# Side-chain swaps in a helical minibinder

A tryptophan in one of the target's loops rests against the binder's third helix, touching several of its side chains at once. Around it lies a site rich in phenylalanines, with acidic residues and arginines along one flank. The target is a membrane protein from Alphaproteobacteria, possibly just one domain of it, and the binder has 83 residues in four helices. All structures and binding effects described here come from computation, and none from laboratory measurement.

Target: MKKNLTRTVSLFLSAAVLAGCTNFPKAFDHSGNPFTQPFNYEEAQALQTDAATFKGALVKEYQALATKEGVEWADWFDSDFFARKAIKVAASENGLPPEDPALWRFSKQEQAQFTDGYNALNAALETSRSSLPVLSAKAQASFDCWVEEQEEGWQHDEIAKCKDQFAEALNRLTGAQEKLTQQPAPKMELDLAKLYTVFFDFDSAVITPVGQQVLQALVQDWGAQAVNYALIGHTDRAGSQAYNKSLSERRAQSVKTFISELGLPGDKISTTGMGESAPAVATQDGVREAKNRRVVIEVQQ

Starting binder: MRELLEKLGLYDLTEEEFEEEAEEFAEYLEENPDIPVSLVKAILILFFASMVENKFSEEFQREMMQVLSDIYFDHRERYRRAR

The two are predicted to dock like this:
Amino acid sequence: MKKNLTRTVSLFLSAAVLAGCTNFPKAFDHSGNPFTQPFNYEEAQALQTDAATFKGALVKEYQALATKEGVEWADWFDSDFFARKAIKVAASENGLPPEDPALWRFSKQEQAQFTDGYNALNAALETSRSSLPVLSAKAQASFDCWVEEQEEGWQHDEIAKCKDQFAEALNRLTGAQEKLTQQPAPKMELDLAKLYTVFFDFDSAVITPVGQQVLQALVQDWGAQAVNYALIGHTDRAGSQAYNKSLSERRAQSVKTFISELGLPGDKISTTGMGESAPAVATQDGVREAKNRRVVIEVQQ
Amino acid sequence: MRELLEKLGLYDLTEEEFEEEAEEFAEYLEENPDIPVSLVKAILILFFASMVENKFSEEFQREMMQVLSDIYFDHRERYRRAR
């Protein structure tokens, strides 16, 4: 007979309380402690790879995931997972496939979602591992991150981050495949050449240094031509709709002021604020999203 | 944290007693593959805290980290097969 069923119950009850606590890892000092890095971390980081190949790029992605996760004890197991994966990929002939969600245990709804993502990922990877190895590796590693974090289920912010990274990487991969294998749709290619985007920090209408570089490129590309500029401001869904409408208008106006100071004719520049009503990335109400905090500039000939 | 570990019987242990507790937990997990992964992780973090609060040697702690990591990933594999 196992000793002390009362202690076993107490362990599970205490663990259930801790699993609901977002600050549990902060109770432990990790500085200079052998627990700050997982067992396989040093071996994984010592791997020598050719990042120009799919296999080597994939090792690099898993090395980066292991490094990012190794700061807190709650993240320690995730770091070791990716360290172990980097080592396995390096030992393989051609890399490893994405994690197959059918081999993982998820709810019915989660299983359907992962199956859709897995199928889309594998379709993209079939032709792109050799032609687009870095984007392919990023998409696969981000998918594996999403699968691993979802089965664990504890850290909702980490799940959302991996999911968003996967969606972005897959979109970039499929977009790049279109350019390599087929002529892009003439309308879409033309529209991209006339579109510029400036991103903003939370609750700010101040143009960042990166945003200033984008706007300087806009002026360099089009400033000598007789064109119009449509500036459309956006926010994420954090805050009220009325507040976000005003903020989006202020963002568009900040951009207009900046490009006018660079020499663009103000009577050729229109501004509109959309608030949170036209997001680039769909989110629930109240969610901050950096990709939605933006001004889109369309050059109109 | 020390007060919680005392209530759980994970404080004031020798290294041998700690190894016995980890082994007993691993055997329990082998018999109970449906335990949610998040609960297993939380319990193993309590084992980490126990090693620190009992001030076990660095060599013992490093060795046990490998053991606890293997317990965790072995459970996740059994959890998947039990679906």

Each mutant is made from the parent, meaning the best design so far, and compared with it. Swaps are always in the binder.

## Leu46 to Phe, Ser69 to Arg, Arg76 to Leu

Predicted binding after these three swaps is far worse than the parent's. In the parent, Leu46 touches target Leu18, Ser69 hydrogen-bonds to target Asp80 and Arg84, and Arg76 pairs with target Glu148 and Glu151. The mutant cannot be placed reliably on the target. An arginine at 69 might crowd or repel target Arg84, but no single swap can be blamed.

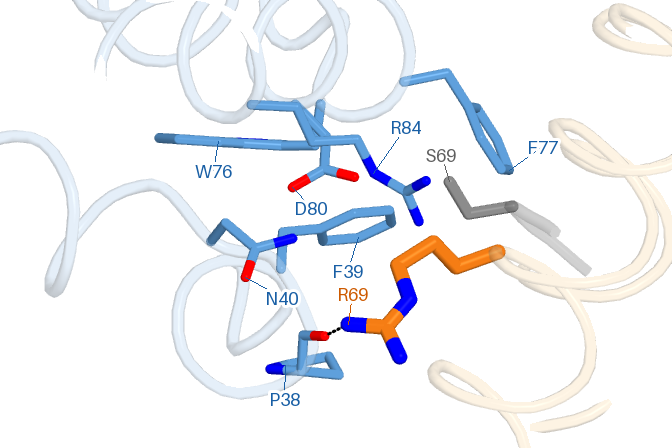
Ser69 to Arg near target Trp76, Asp80 and Arg84, with the old side chain gray, the new one orange and target residues blue. Only one of the repeated predictions is pictured each time, with dashes for its possible hydrogen bonds; the text goes by what most predictions agree on, which may be fewer bonds.

## Tyr79 to Arg

Following Tyr79 to Arg, the binder is expected to bind far less tightly. Tyr79, in helix 4, lies against target Arg105 and Glu151, and its backbone hydrogen-bonds to Arg105. The mutant has no dependable bound structure. Plausibly, the swap replaces a useful flat ring with a positive charge beside another positive charge.

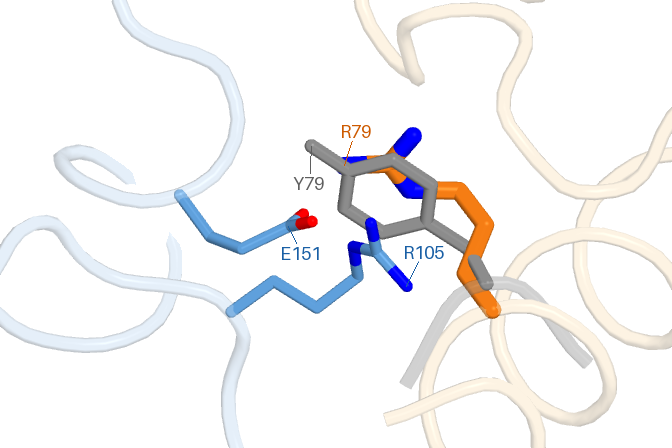
Tyr79 to Arg, with target Arg105 and Glu151.

## Ala42 to Val, Gln66 to Asp, Arg80 to Val

With these swaps, the modelled complex is much less stable. In the parent, Ala42 sits against target Ala15 and Trp154, Gln66 meets target Phe39, and Arg80 touches target Trp104 while forming a salt bridge with Glu151. The mutant's position is too uncertain to read contacts from. Crowding at 42 and loss of that salt bridge are both possible causes.

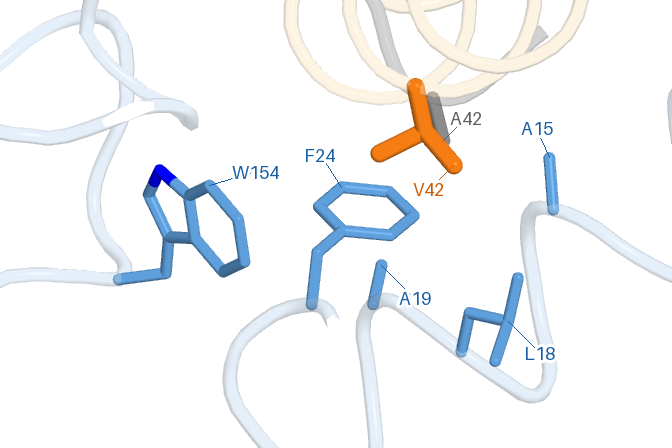
Ala42 to Val, with target Ala15, Ala19, Phe24 and Trp154.

## Leu8 to Gly, Gln61 to Ile, Phe73 to Gln

These three swaps modify the binder together, and its predicted affinity rises. In helix 1, Leu8 touches target Ser10, Leu11 and Ser14, whereas Gly8 offers Ser14 a backbone hydrogen bond, as binder Leu4 now does too. Ile61 keeps the contact with target Phe35, a natural partner for a hydrocarbon side chain. Gln73 retains the old ring's contacts with target Phe81 and Arg84, and trades packing against Phe77 for a hydrogen bond to its backbone.

The new hydrogen bonds may help, but the credit belongs to the set. This mutant becomes the parent.

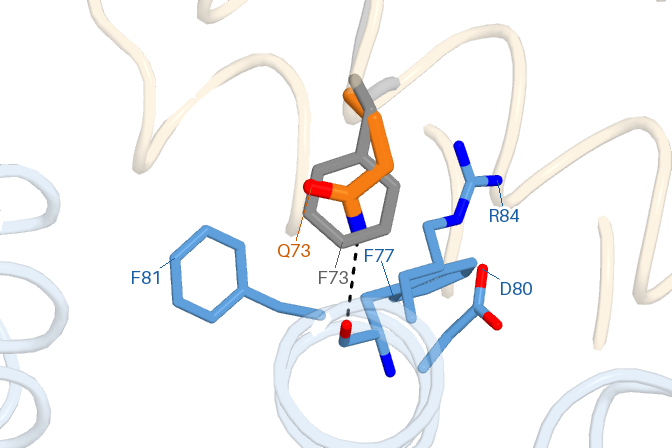
Phe73 to Gln, with target Phe77, Phe81 and Arg84.

## Phe25 to Leu

Phe25 to Leu, placed in the parent, leaves predicted binding about where it was. The helix 2 ring touches target Phe12, while the smaller leucine makes no lasting contact. That ring pairing seems dispensable, though the parent keeps Phe25.

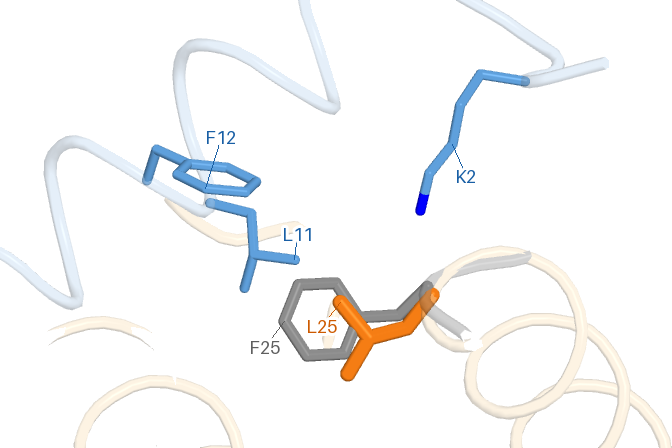
Phe25 to Leu, with target Leu11 and Phe12.

## Phe48 to Leu, Arg80 to Asn, Arg83 to His

Modelled binding after these swaps is worse than the parent's. Phe48, in helix 3, touches target Phe28, His30, Thr36 and Trp76. Leucine keeps Phe28 but otherwise shifts to target Phe35, Trp73 and Phe77. Asn80 hydrogen-bonds to the backbone of target Arg105 but loses the salt bridge with Glu151. His83 only grazes target Ala102 and Arg105, both of which Arg83 engages. Any of these changes could contribute.

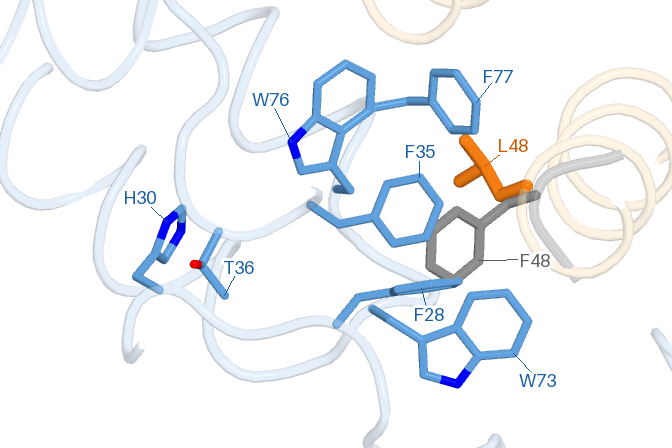
Phe48 to Leu, with target Phe28, His30, Phe35, Trp73 and Phe77.

## Leu44 to Tyr

Following Leu44 to Tyr, the binder is predicted to hold the target less tightly. Both side chains reach from helix 3 to target Phe77, so the ring gains no new partner. Contacts with target Thr36, Phe39 and Glu151 drop away elsewhere, suggesting that the extra bulk disturbs the fit.

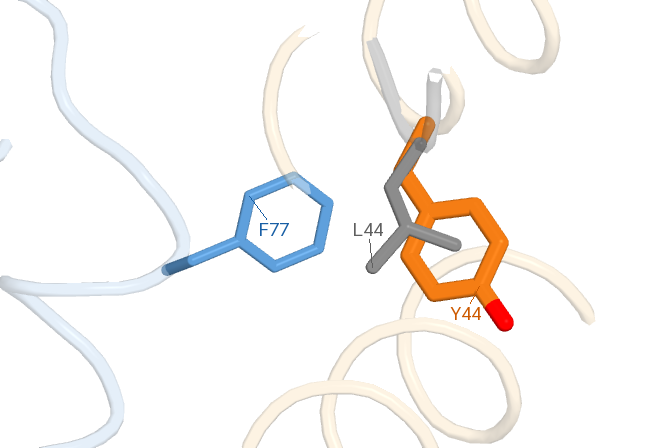
Leu44 to Tyr, with target Phe77.

## Phe48 to Lys

After Phe48 to Lys, the computed complex is more stable. Lysine gives up the ring's packing against target Phe28, His30 and Trp76, keeps Thr36, and hydrogen-bonds to the backbone of Phe28. Nearby, binder Ile45 gains target Phe77 and binder Val52 gains target His30. A flexible chain with a donor at its tip apparently suits this spot, despite the aromatic neighbors. Lys48 is carried forward.

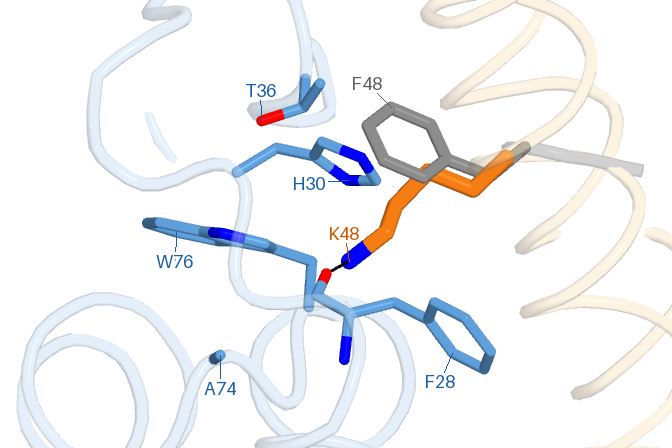
Phe48 to Lys, with target Phe28, His30, Thr36 and Trp76.

## Ile43 to Leu, Leu44 to Ile, Arg80 to His

The binder takes these three swaps at once, and its predicted affinity falls steeply. In the parent, Ile43 nestles against target Leu11, Phe12 and Ala15, Leu44 meets target Phe77, and Arg80 pairs with target Glu151. No trustworthy complex emerges for the mutant. Leucine and isoleucine branch differently, which can matter in close packing, and histidine is shorter than arginine and usually neutral. These effects cannot be separated here.

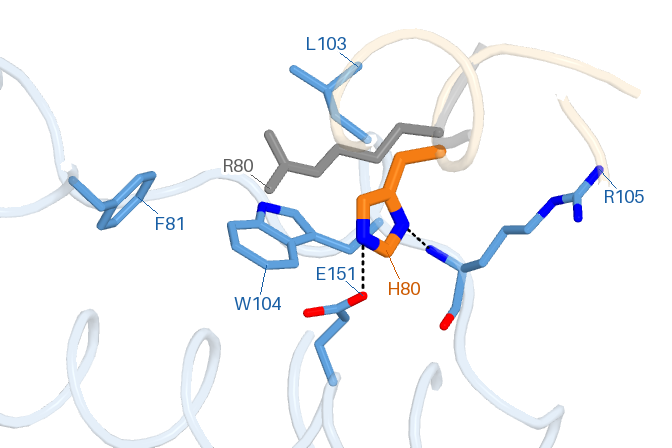
Arg80 to His, with target Trp104, Arg105 and Glu151.

## Met64 to Asn

Met64 to Asn, introduced into the parent, shifts predicted binding favorably. Neither side chain at this helix 4 position stays in touch with the target. Elsewhere, binder Glu53 gains a hydrogen bond to target His30, and binder Val37 loses target Glu152. The contacts offer no clear explanation, so the effect may be indirect. Asn64 joins the parent.

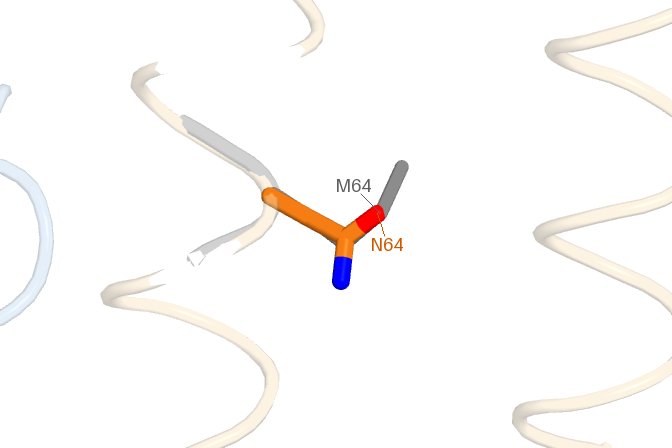
Met64 to Asn, with no target residue near enough to draw.

## Lys7 to Asn

Predicted binding after Lys7 to Asn is on par with the parent's. Both residues merely brush target Ser10 and Ser14 from helix 1, so the charge probably matters little. The parent stands.

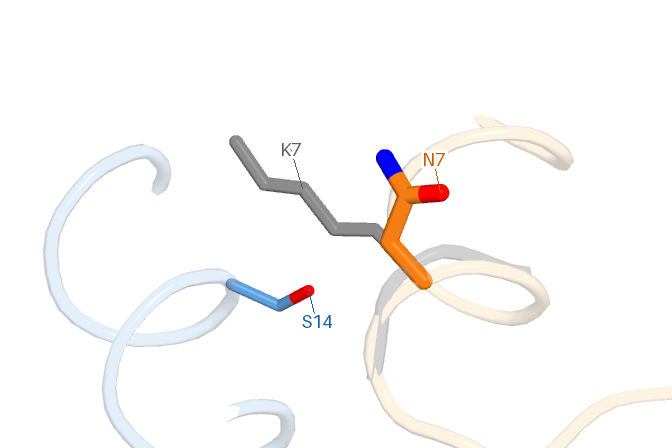
Lys7 to Asn, with target Ser14.

## Glu31 to Met

Following Glu31 to Met, the binder is expected to bind about as tightly as the parent. Neither residue at this helix 2 position holds a target contact, so the added hydrophobic surface has no evident partner. Glu31 stays.

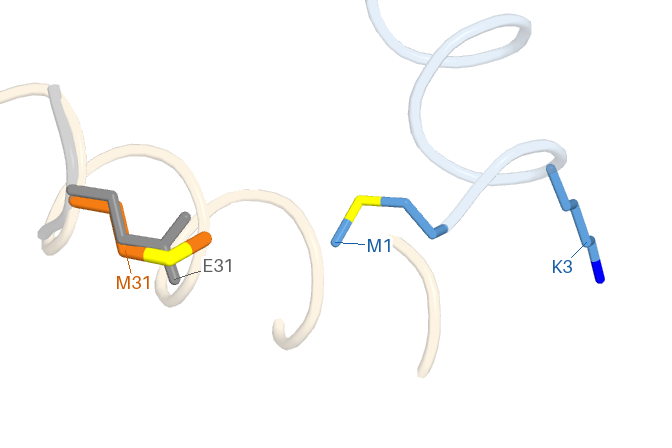
Glu31 to Met, with target Met1 and Lys3.

## Arg76 to Ala

With Arg76 to Ala, the modelled complex is about equally stable. Arg76 forms salt bridges with target Asp78, Glu148, Glu151 and Glu152, and alanine loses them all. Binder Val37 and Lys41 pick up contacts with target Glu152 and Phe77, respectively, which may compensate. Salt bridges can also be worth less than they look, since charges must shed water to pair. The parent keeps Arg76.

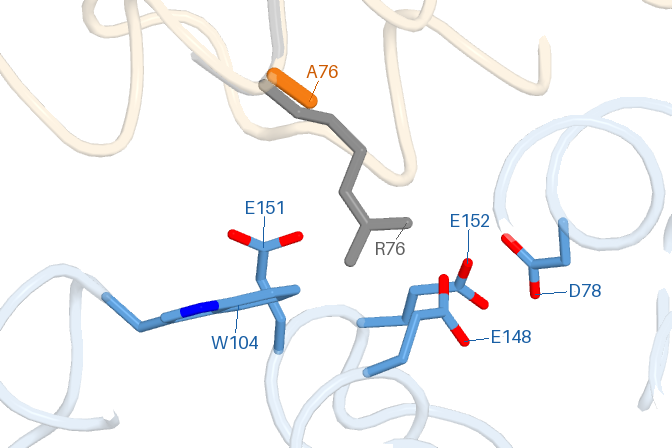
Arg76 to Ala, with target Asp78, Glu148, Glu151 and Glu152.

## Lys48 to Ile

Lys48 to Ile modifies the binder, and its computed affinity drops sharply. Isoleucine leans on target Trp76 and Phe77, but its side chain cannot hydrogen-bond to the backbone of target Phe28. Binder Lys41 also loses its packing against target Phe24 and Asp75. Since lysine also outperforms phenylalanine here, the likely lesson is that this position favors a long donor over hydrophobic bulk.

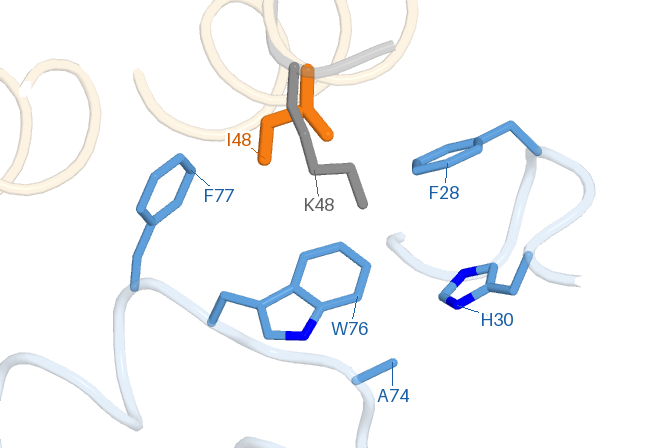
Lys48 to Ile, with target Phe28, Trp76 and Phe77.

## Glu31 to Asp

Glu31 to Asp, placed in the parent, leaves modelled binding essentially unchanged. The shorter acid likewise makes no persistent target contact. Together with the methionine result, this suggests a tolerant position, and Glu31 remains.

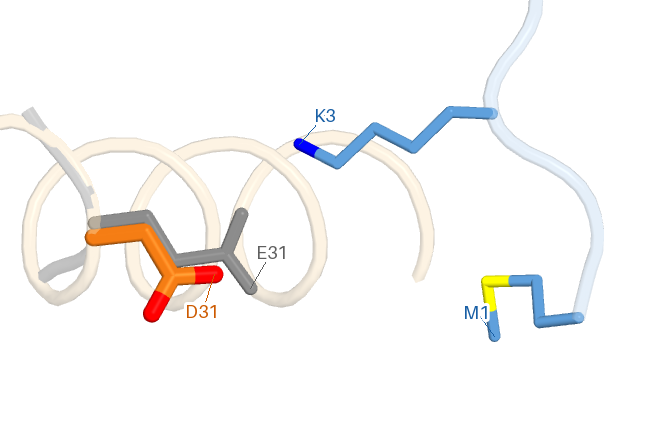
Glu31 to Asp, with target Met1 and Lys3.

## Glu63 to Asn

Predicted binding after Glu63 to Asn roughly matches the parent's. In helix 4, glutamate only skims target Phe39, whereas asparagine settles against it, and binder Gln66 gains a contact with target Asn40. These additions seem to count for little, and the swap is not kept.

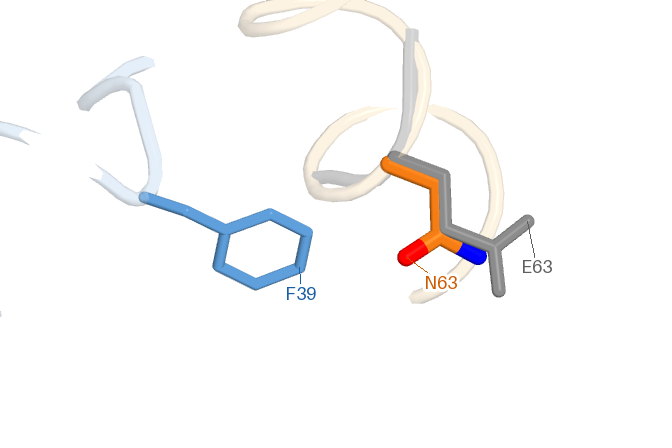
Glu63 to Asn, with target Phe39.

## The resulting design

The best design carries Leu8 to Gly, Phe48 to Lys, Gln61 to Ile, Met64 to Asn and Phe73 to Gln. It is predicted to bind far better than the starting binder, and its interface is modelled with confidence.

Final binder: MRELLEKGGLYDLTEEEFEEEAEEFAEYLEENPDIPVSLVKAILILFKASMVENKFSEEFIRENMQVLSDIYQDHRERYRRAR

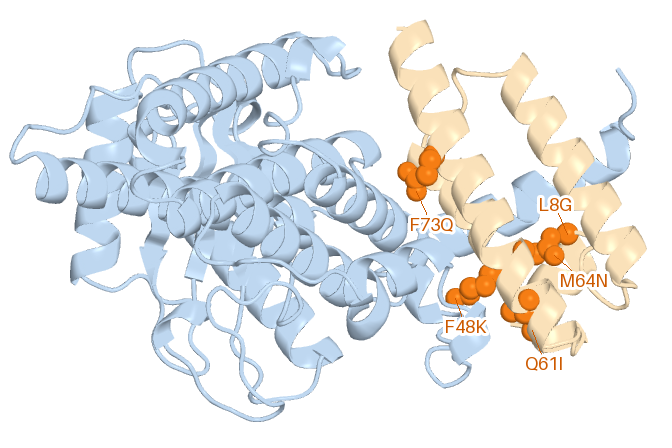
The final complex, with the target pale blue, the binder pale orange and side chains that differ from the start as orange spheres.

## What this target wants

The predictions favor a hydrophobic helix 3 with well-placed polar partners around it. Binder Ala42, Ile43, Ile45 and Leu46 together cover target Leu11, Phe12, Ala15, Leu18, Phe24 and Phe28, though none is tested alone. Single swaps give firmer evidence: leucine is preferred to tyrosine at 44, beside target Phe77, and lysine is preferred at 48, where it reaches the backbone of target Phe28. Position 79, against target Arg105, favors tyrosine over arginine. Asn64 is favored for unclear reasons, and Gly8, Ile61 and Gln73 only as a group.

Keeping Arg80 opposite target Glu151 is prudent, since every mutant lacking it is predicted to bind worse, although each carries other swaps. Positions 7, 25, 31, 63 and even 76 tolerate the single swaps tried. The predictions argue against extra bulk at 44, a hydrophobic replacement for Lys48 and a positive charge at 79.